Client: The target is a bacterial DUF1249 domain-containing protein: MPHRFDISRIIALLKKNPLTSKVEILTLDEIERRGFYKLRCTLISSKYKLDIKYIKTENDFLYSYQLYANRDVARWDNEPHYPNLRNYPHHYHYKENVSASEFSGEPIEDIKKVFSLVSEIIDSI

My starting nanobody is: QVQLQESGGGLVQAGGSLRLSCAASGSTIRNYKAGWYRQAPGKQREFVAISHDDIAYYAGSVKGRFTISRDNAKNTVYLQMNSLEPEDTAVYYCNVRNDDDNYWGQGTQVTVSA

A model of the two together, with the target as the first chain:
């Protein structure tokens, strides 16, 4: 569970990143301490998009960062499917592999890591 | 209304360096994302570099050789190009933009000879 969740601060961070050409709010539903959030970042250097999802409940916080173009390219998420990976439940899907990720679950920190990794992935393809 | 004028292009031998300048007039570009694109003959325009605040990103083909920078006091964006290769031959365009506006320069020719 992140110490503080602030969707407006997250959106501002996404808009300021040089790689982002557009940020769309697809879903923003908040009731009490629960929320469902979907954002889409269109990137400037290509046809790539980064879809961002957050699900906040009383007991859980789930995130997903999905990089794609015509097909899925990479995903970072914390669905609890891979208990044997280091830093469980955080993990990373790339080139048909699942591996550990060093994400903390704090959106502001993790978004910075996502954009750094996205820039390296786009450079390689 | 912003107007952009590129300069610093020219003919250079492979391995050489050039510094492109993009002077902006009309309004300050301090709060704009600033970038460089290029178009070689017979090819589509391609991304080269972009920056905002203290963060910059580069196309893979120029990473480590090119550096984007700006001088807000001069309202000017720069592209330092080192270790130039013949494949860098193109017209280079300056771009500044924000959520509402998107401005382009007229371009400056860079030709890298073998």
């Amino acid at each position: 569970m992140p110490h503080r969740f602030d969707i407006s601060r997250i959106i501002a961070l996404l808009k300021k990143n040089p790689l982002t050409s557009k940020v769309e709010i697809l879903t923003l539903d908040e009731i009490e301490r629960r929320g469902f959030y979907k954002l889409r970042c269109t990137l400037i250097s290509s046809k790539y998009k980064l879809d961002i999802k957050y699900i906040k409940t009383e007991n859980d916080f789930l995130y997903s960062y999905q990089l794609y173009a015509n097909r899925d390219v990479a995903r970072w998420d914390n669905e609890p499917h891979y208990p044997n990976l280091r830093n469980y439940p955080h993990h990373y899907h790339y080139k048909e592999n699942v591996s550990a990720s060093e994400f903390s679950g704090e959106p502001i920190e993790d978004i910075k890591k996502v954009f750094s990794l996205v820039s390296e992935i786009i450079d390689s393809i | 209304q912003v107007q952009l004028q590129e300069s610093g292009g020219g003919l250079v031998q492979a391995g050489g360096s050039l510094r492109l300048s993009c002077a902006a007039s009309g309004s300050t570009i301090r709060n704009y994302k600033a970038g460089w694109y290029r178009q070689a003959p017979g090819k589509q325009r391609e991304f080269v570099a972009i920056s905002h605040d203290d963060i910059a990103y580069y196309a893979g083909s120029v990473k480590g050789r090119f550096t984007i920078s700006r001088d807000n006091a001069k309202n000017t964006v720069y592209l330092q190009m080192n270790s130039l290769e013949p494949e860098d031959t193109a017209v280079y365009y300056c771009n500044v933009r924000n959520d509402d506006d998107n401005y382009w320069g007229q371009g400056t020719q860079v030709t890298v000879s073998a």

How does it sit?

Consultant: The structures and binding changes here are all computed, with nothing measured. Numbering runs sequentially along each chain, without an antibody scheme. The nanobody covers the target's loop around Pro18. Its CDR1 residue Lys33 hydrogen-bonds to the backbone of target Lys15, Asn17 and Thr20. Its CDR2 surrounds that proline with Ile50, His52, Ile55 and Tyr57, while its framework Phe47 meets target Ile44.

Client: The first candidate is I50E/I55V. Both isoleucines touch target Pro18, and Ile50 also reaches target Ile44. Would you keep it or drop it?

Consultant: Drop it; predicted binding suffers badly, and no reliable pose emerges. Burying a charge against nonpolar residues is probably costly, though either substitution could contribute.

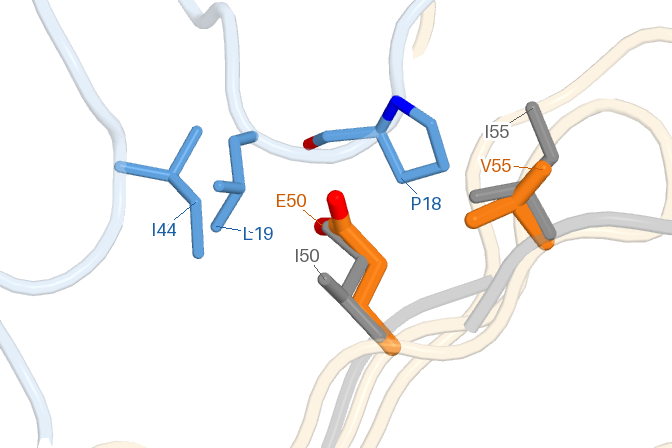
I50E/I55V overlaid on the earlier pose near target Pro18, Leu19 and Ile44, with old side chains gray, new ones orange and target residues blue. In every panel, a dashed line is a polar contact in that particular model; a bond that most other predictions lack is treated as absent in the text.

Client: In CDR2, Ser51 and Tyr58 only graze target Pro18 and Asp123, respectively. Does S51N/Y58E outperform the starting design?

Consultant: No, it is predicted to underperform. Its placement is uncertain, and those faint contacts don't explain the loss.

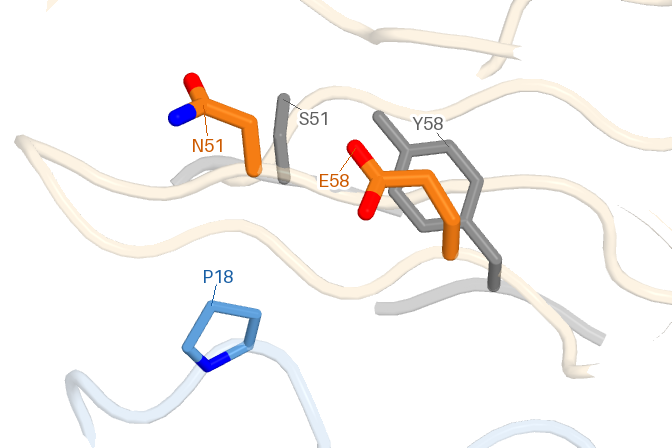
S51N/Y58E near target Pro18.

Client: Binder His52 rests against target Lys16 and Pro18. Would H52N help or hurt?

Consultant: Help, by prediction, so it becomes the best design so far. Asn52 keeps the proline contact and hydrogen-bonds to target Lys16's backbone. Its compact amide apparently suits the loop's edge.

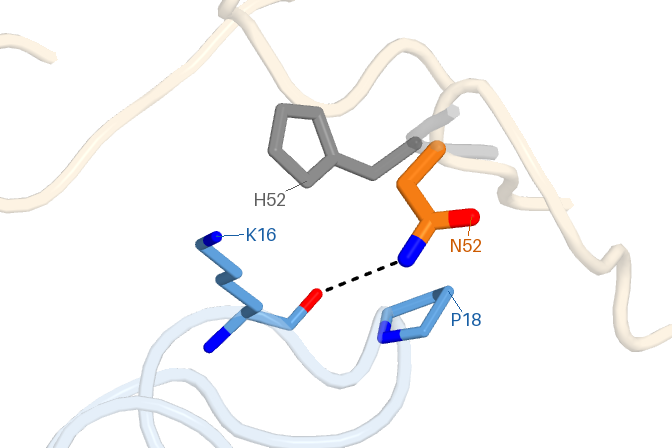
H52N beside target Lys16 and Pro18.

Client: Binder Tyr57 hydrogen-bonds to target Asn17 and touches target Pro18, Leu19, Phe115 and Ser119. Tell me whether Y57W affects binding.

Consultant: It seems to: predicted binding weakens sharply, with no dependable pose. Tryptophan is bulkier and lacks the hydroxyl, so aromatic character alone may be insufficient.

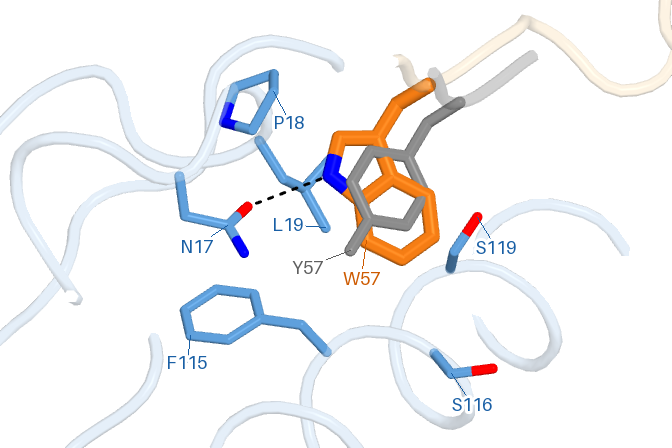
Y57W among target Asn17, Pro18, Leu19 and Phe115.

Client: In CDR3, Arg97 contacts target Ser21 and bonds to its backbone, while Asp99 touches target Lys15. Does R97H/D99N reduce the hold?

Consultant: No, the predicted hold is essentially unaffected, and neither is carried forward. His97 keeps the contact without the bond. Asn99 touches target Lys15 and Lys22 and bonds to target Val23's backbone, perhaps offsetting that loss.

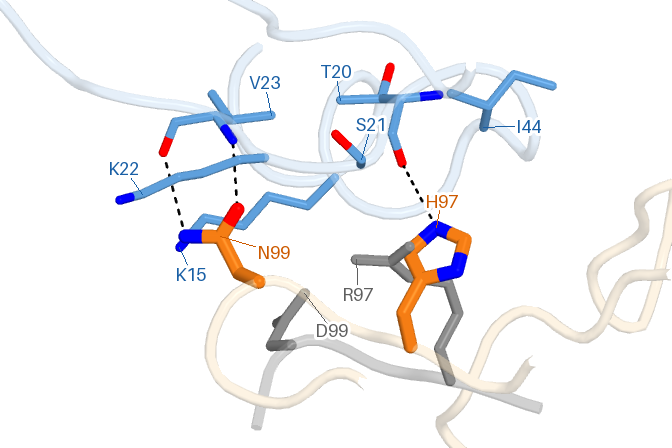
R97H/D99N near target Lys15, Ser21, Lys22 and Val23.

Client: Take I50V/R97H, with Ile50 against target Pro18 and Ile44, and Arg97 bonded to target Ser21. Keep or drop?

Consultant: Keep it; predicted binding improves, making this the best design so far. Val50 retains both contacts and adds target Leu19. His97 bonds to target Thr20's backbone, and binder Lys33 gains a bond to that threonine. The pair may let the loop settle closer.

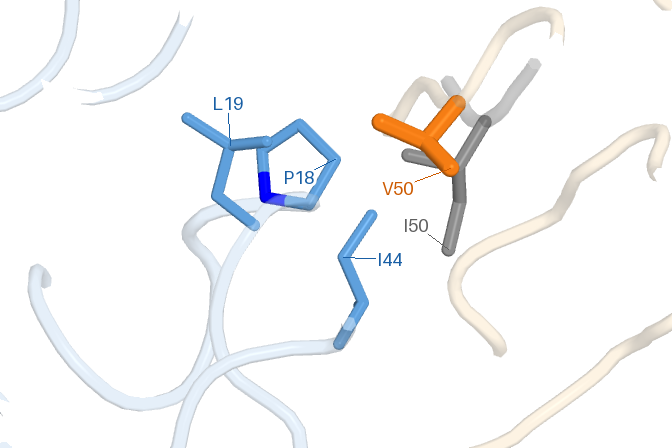
I50V beside target Pro18, Leu19 and Ile44.

Client: Y57G removes the tyrosine that bonds to target Asn17 and lies against target Leu19 and Phe115. Does it outperform the best design so far?

Consultant: No, it falls far short in prediction, without a trustworthy pose. Glycine presumably leaves that hollow empty and may loosen CDR2.

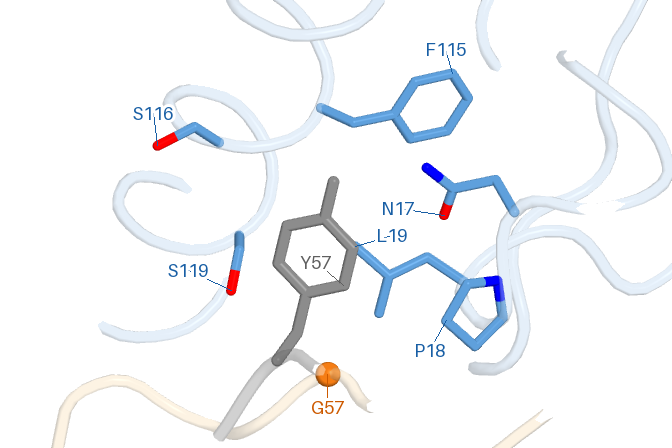
Y57G near target Asn17, Leu19 and Phe115.

Client: Val50 touches target Pro18, Leu19 and Ile44, and Tyr57 still bonds to target Asn17. Would V50L/Y57W help or hurt?

Consultant: Hurt, greatly, in the model, which cannot place it reliably. Y57W was damaging alone, so this says little about leucine.

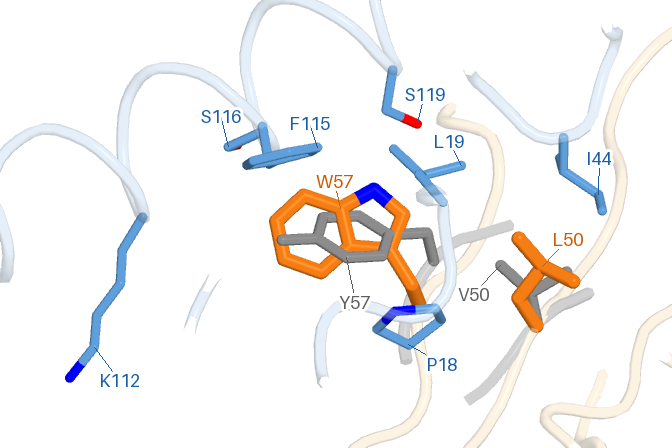
V50L/Y57W near target Pro18, Leu19, Ile44 and Phe115.

Client: Y57H/A59L replaces that same tyrosine and CDR2's Ala59, which skims target Asp123. Does that affect binding?

Consultant: It seems to: predicted binding weakens greatly, and the pose is unresolved. Histidine may be too short to do tyrosine's job, though leucine could also contribute.

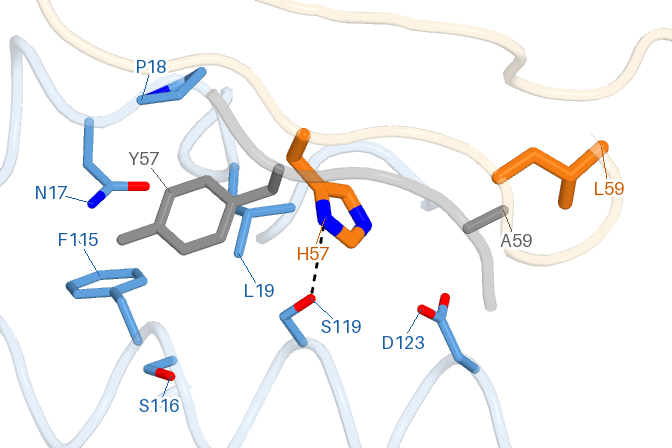
Y57H/A59L near target Asn17, Phe115 and Asp123.

Client: Ser51 brushes target Pro18, and CDR3's Asn98 brushes target Ser21. Does S51D/N98P reduce the hold?

Consultant: Yes, the predicted hold is reduced. Asp51 remains marginal, Pro98 makes no lasting contact, and binder His97 loses its bond to target Thr20. Proline might distort CDR3, but its effect isn't isolated.

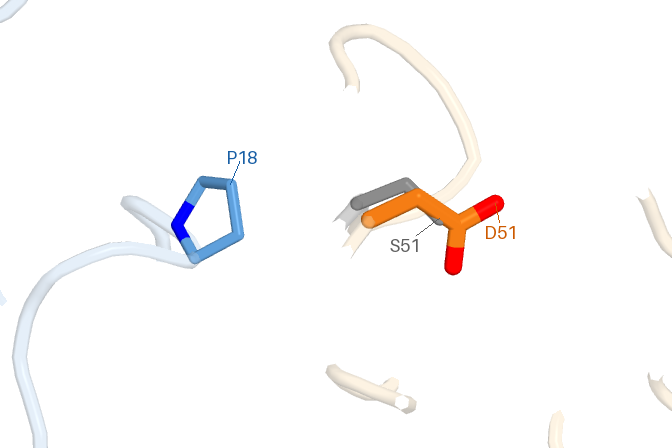
S51D near target Pro18.

Client: CDR2's Ala56 has no stable contact, while Asp99 now forms a salt bridge with target Lys15. Would you keep A56T/D99N?

Consultant: Keep it; predicted binding improves, giving a new best design so far. Thr56 stays off the target. Asn99 touches target Lys15 and Lys22 and bonds to target Val23's backbone. That bond may outweigh an exposed salt bridge, although threonine could help indirectly.

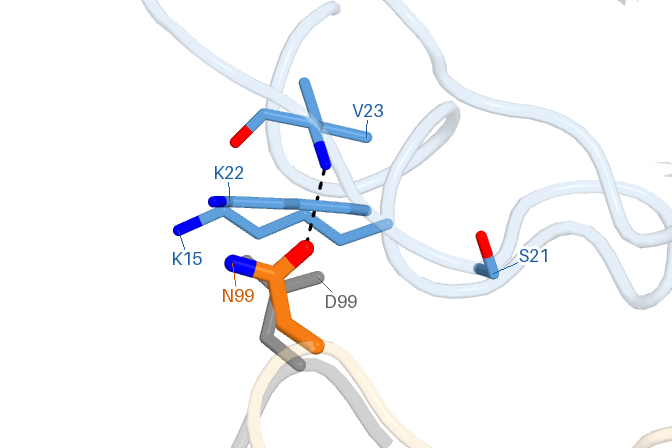
D99N beside target Lys15, Lys22 and Val23.

Client: Val50 now contacts target Pro18 and Ile44. Does V50M outperform that design?

Consultant: No, it is predicted to underperform badly. Met50 keeps only Pro18, and binder Phe47 loses target Ile122 and Asp123, although binder Lys63 gains a salt bridge to the latter. The longer chain probably shifts the fit.

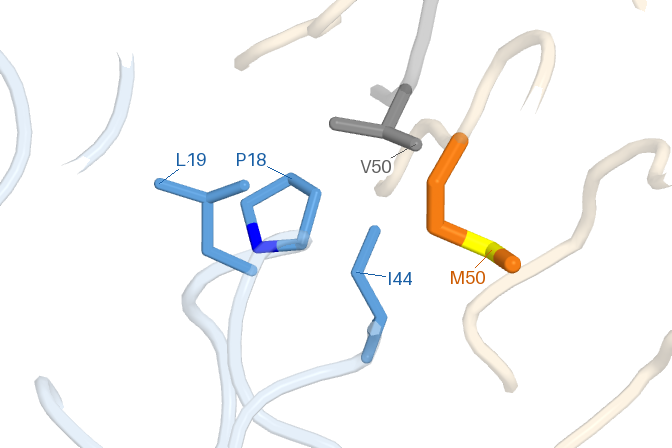
V50M near target Pro18, Leu19 and Ile44.

Client: Would Y57H/A59K help or hurt, given Tyr57's bond to target Asn17 and Ala59's slight contact with target Asp123?

Consultant: Hurt, heavily, by prediction. Lys59 forms a salt bridge with that aspartate. His57 keeps target Leu19, Phe115 and Ser119 but loses Asn17 and Pro18. The added charge pair apparently cannot replace tyrosine's grip on the loop.

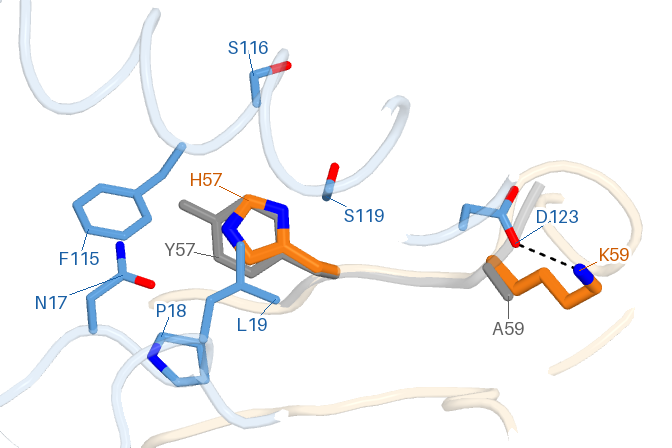
Y57H/A59K near target Asn17, Pro18 and Asp123.

Client: Ile55 leans on target Pro18, which Ser51 hardly reaches. Tell me whether S51T/I55F affects binding.

Consultant: It seems to: modelled binding weakens. Thr51 stays peripheral, while Phe55 keeps the proline and adds target Lys112. These contacts don't account for the decline.

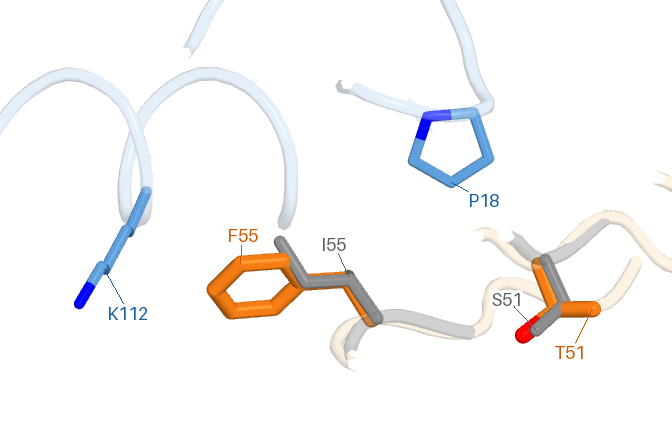
S51T/I55F near target Pro18 and Lys112.

Client: Does V50A, trimming the valine between target Pro18 and Ile44, reduce the hold?

Consultant: Yes, the predicted hold is greatly reduced. Ala50 and binder Phe47 both lose target Ile44, and binder Ile55 loses target Pro18, despite new contacts elsewhere. Alanine seems too small to span this patch.

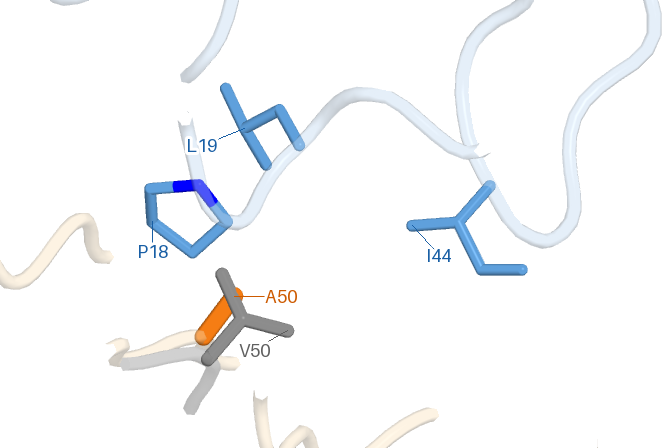
V50A near target Pro18, Leu19 and Ile44.

Client: Asn52 and Asn99 bond to the backbone of target Lys16 and Val23, respectively. Keep or drop N52W/N99E?

Consultant: Drop it; predicted binding suffers severely. Trp52 touches target Lys16 and Pro18, and Glu99 touches target Lys22, but both bonds vanish, as does binder His97's to target Thr20. Those losses likely outweigh a salt bridge gained between binder Asp53 and target Lys16.

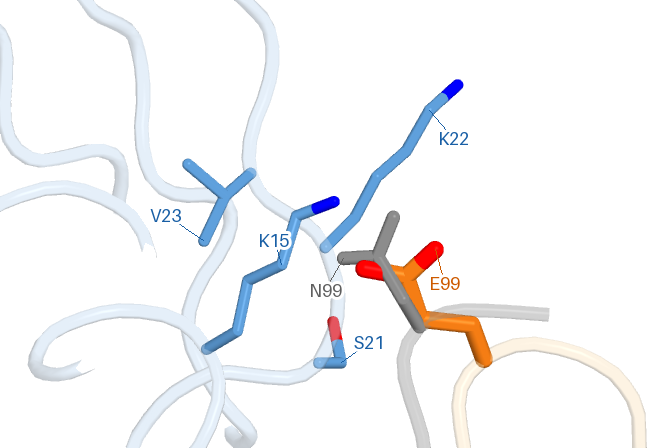
N99E near target Lys15, Lys22 and Val23.

Client: His97 bonds to target Thr20's backbone and touches target Ser21. Does H97R outperform the best design so far?

Consultant: No, they are predicted to perform alike, so histidine stays. Arg97 keeps the serine contact without the bond. That hints that valine drove the I50V/R97H gain, though the background differs.

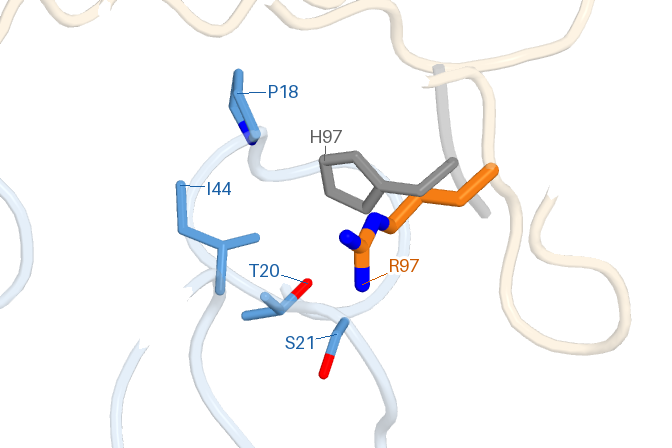
H97R near target Thr20 and Ser21.

Client: Which design is best overall?

Consultant: The one carrying I50V/H52N/A56T/R97H/D99N. Its predicted binding is far better than the start's, with moderate confidence in the interface. Its sequence is: QVQLQESGGGLVQAGGSLRLSCAASGSTIRNYKAGWYRQAPGKQREFVAVSNDDITYYAGSVKGRFTISRDNAKNTVYLQMNSLEPEDTAVYYCNVHNNDDNYWGQGTQVTVSA

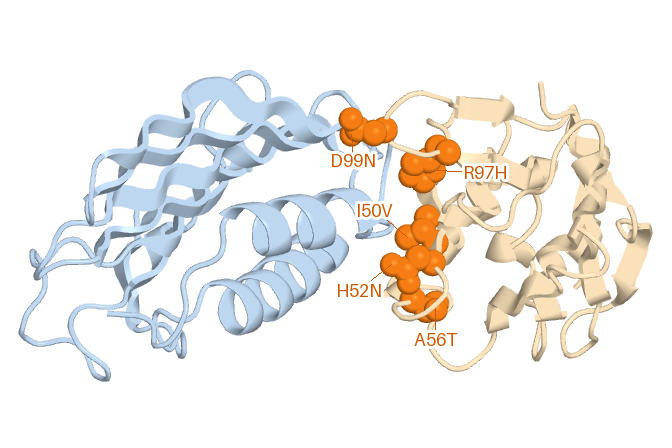
The final complex, with the target pale blue, the binder pale orange and changed side chains as orange spheres.

Client: So what does this target want?

Consultant: The predictions favor a close fit around its Pro18 loop, with hydrogen bonds to exposed backbone. On the binder, they favor tyrosine at 57, joining target Asn17 to the nonpolar Leu19 and Phe115. Position 50 suits a branched hydrophobic residue such as valine, spanning target Pro18 and Ile44. Asparagine suits 52 and probably 99, while 97 accepts histidine or arginine. Binder Lys33 and Phe47 also carry the interface, though neither was varied.

The predictions argue against replacing Tyr57, or putting alanine, methionine or probably a charge at 50. New salt bridges don't rescue candidates that lose these central contacts.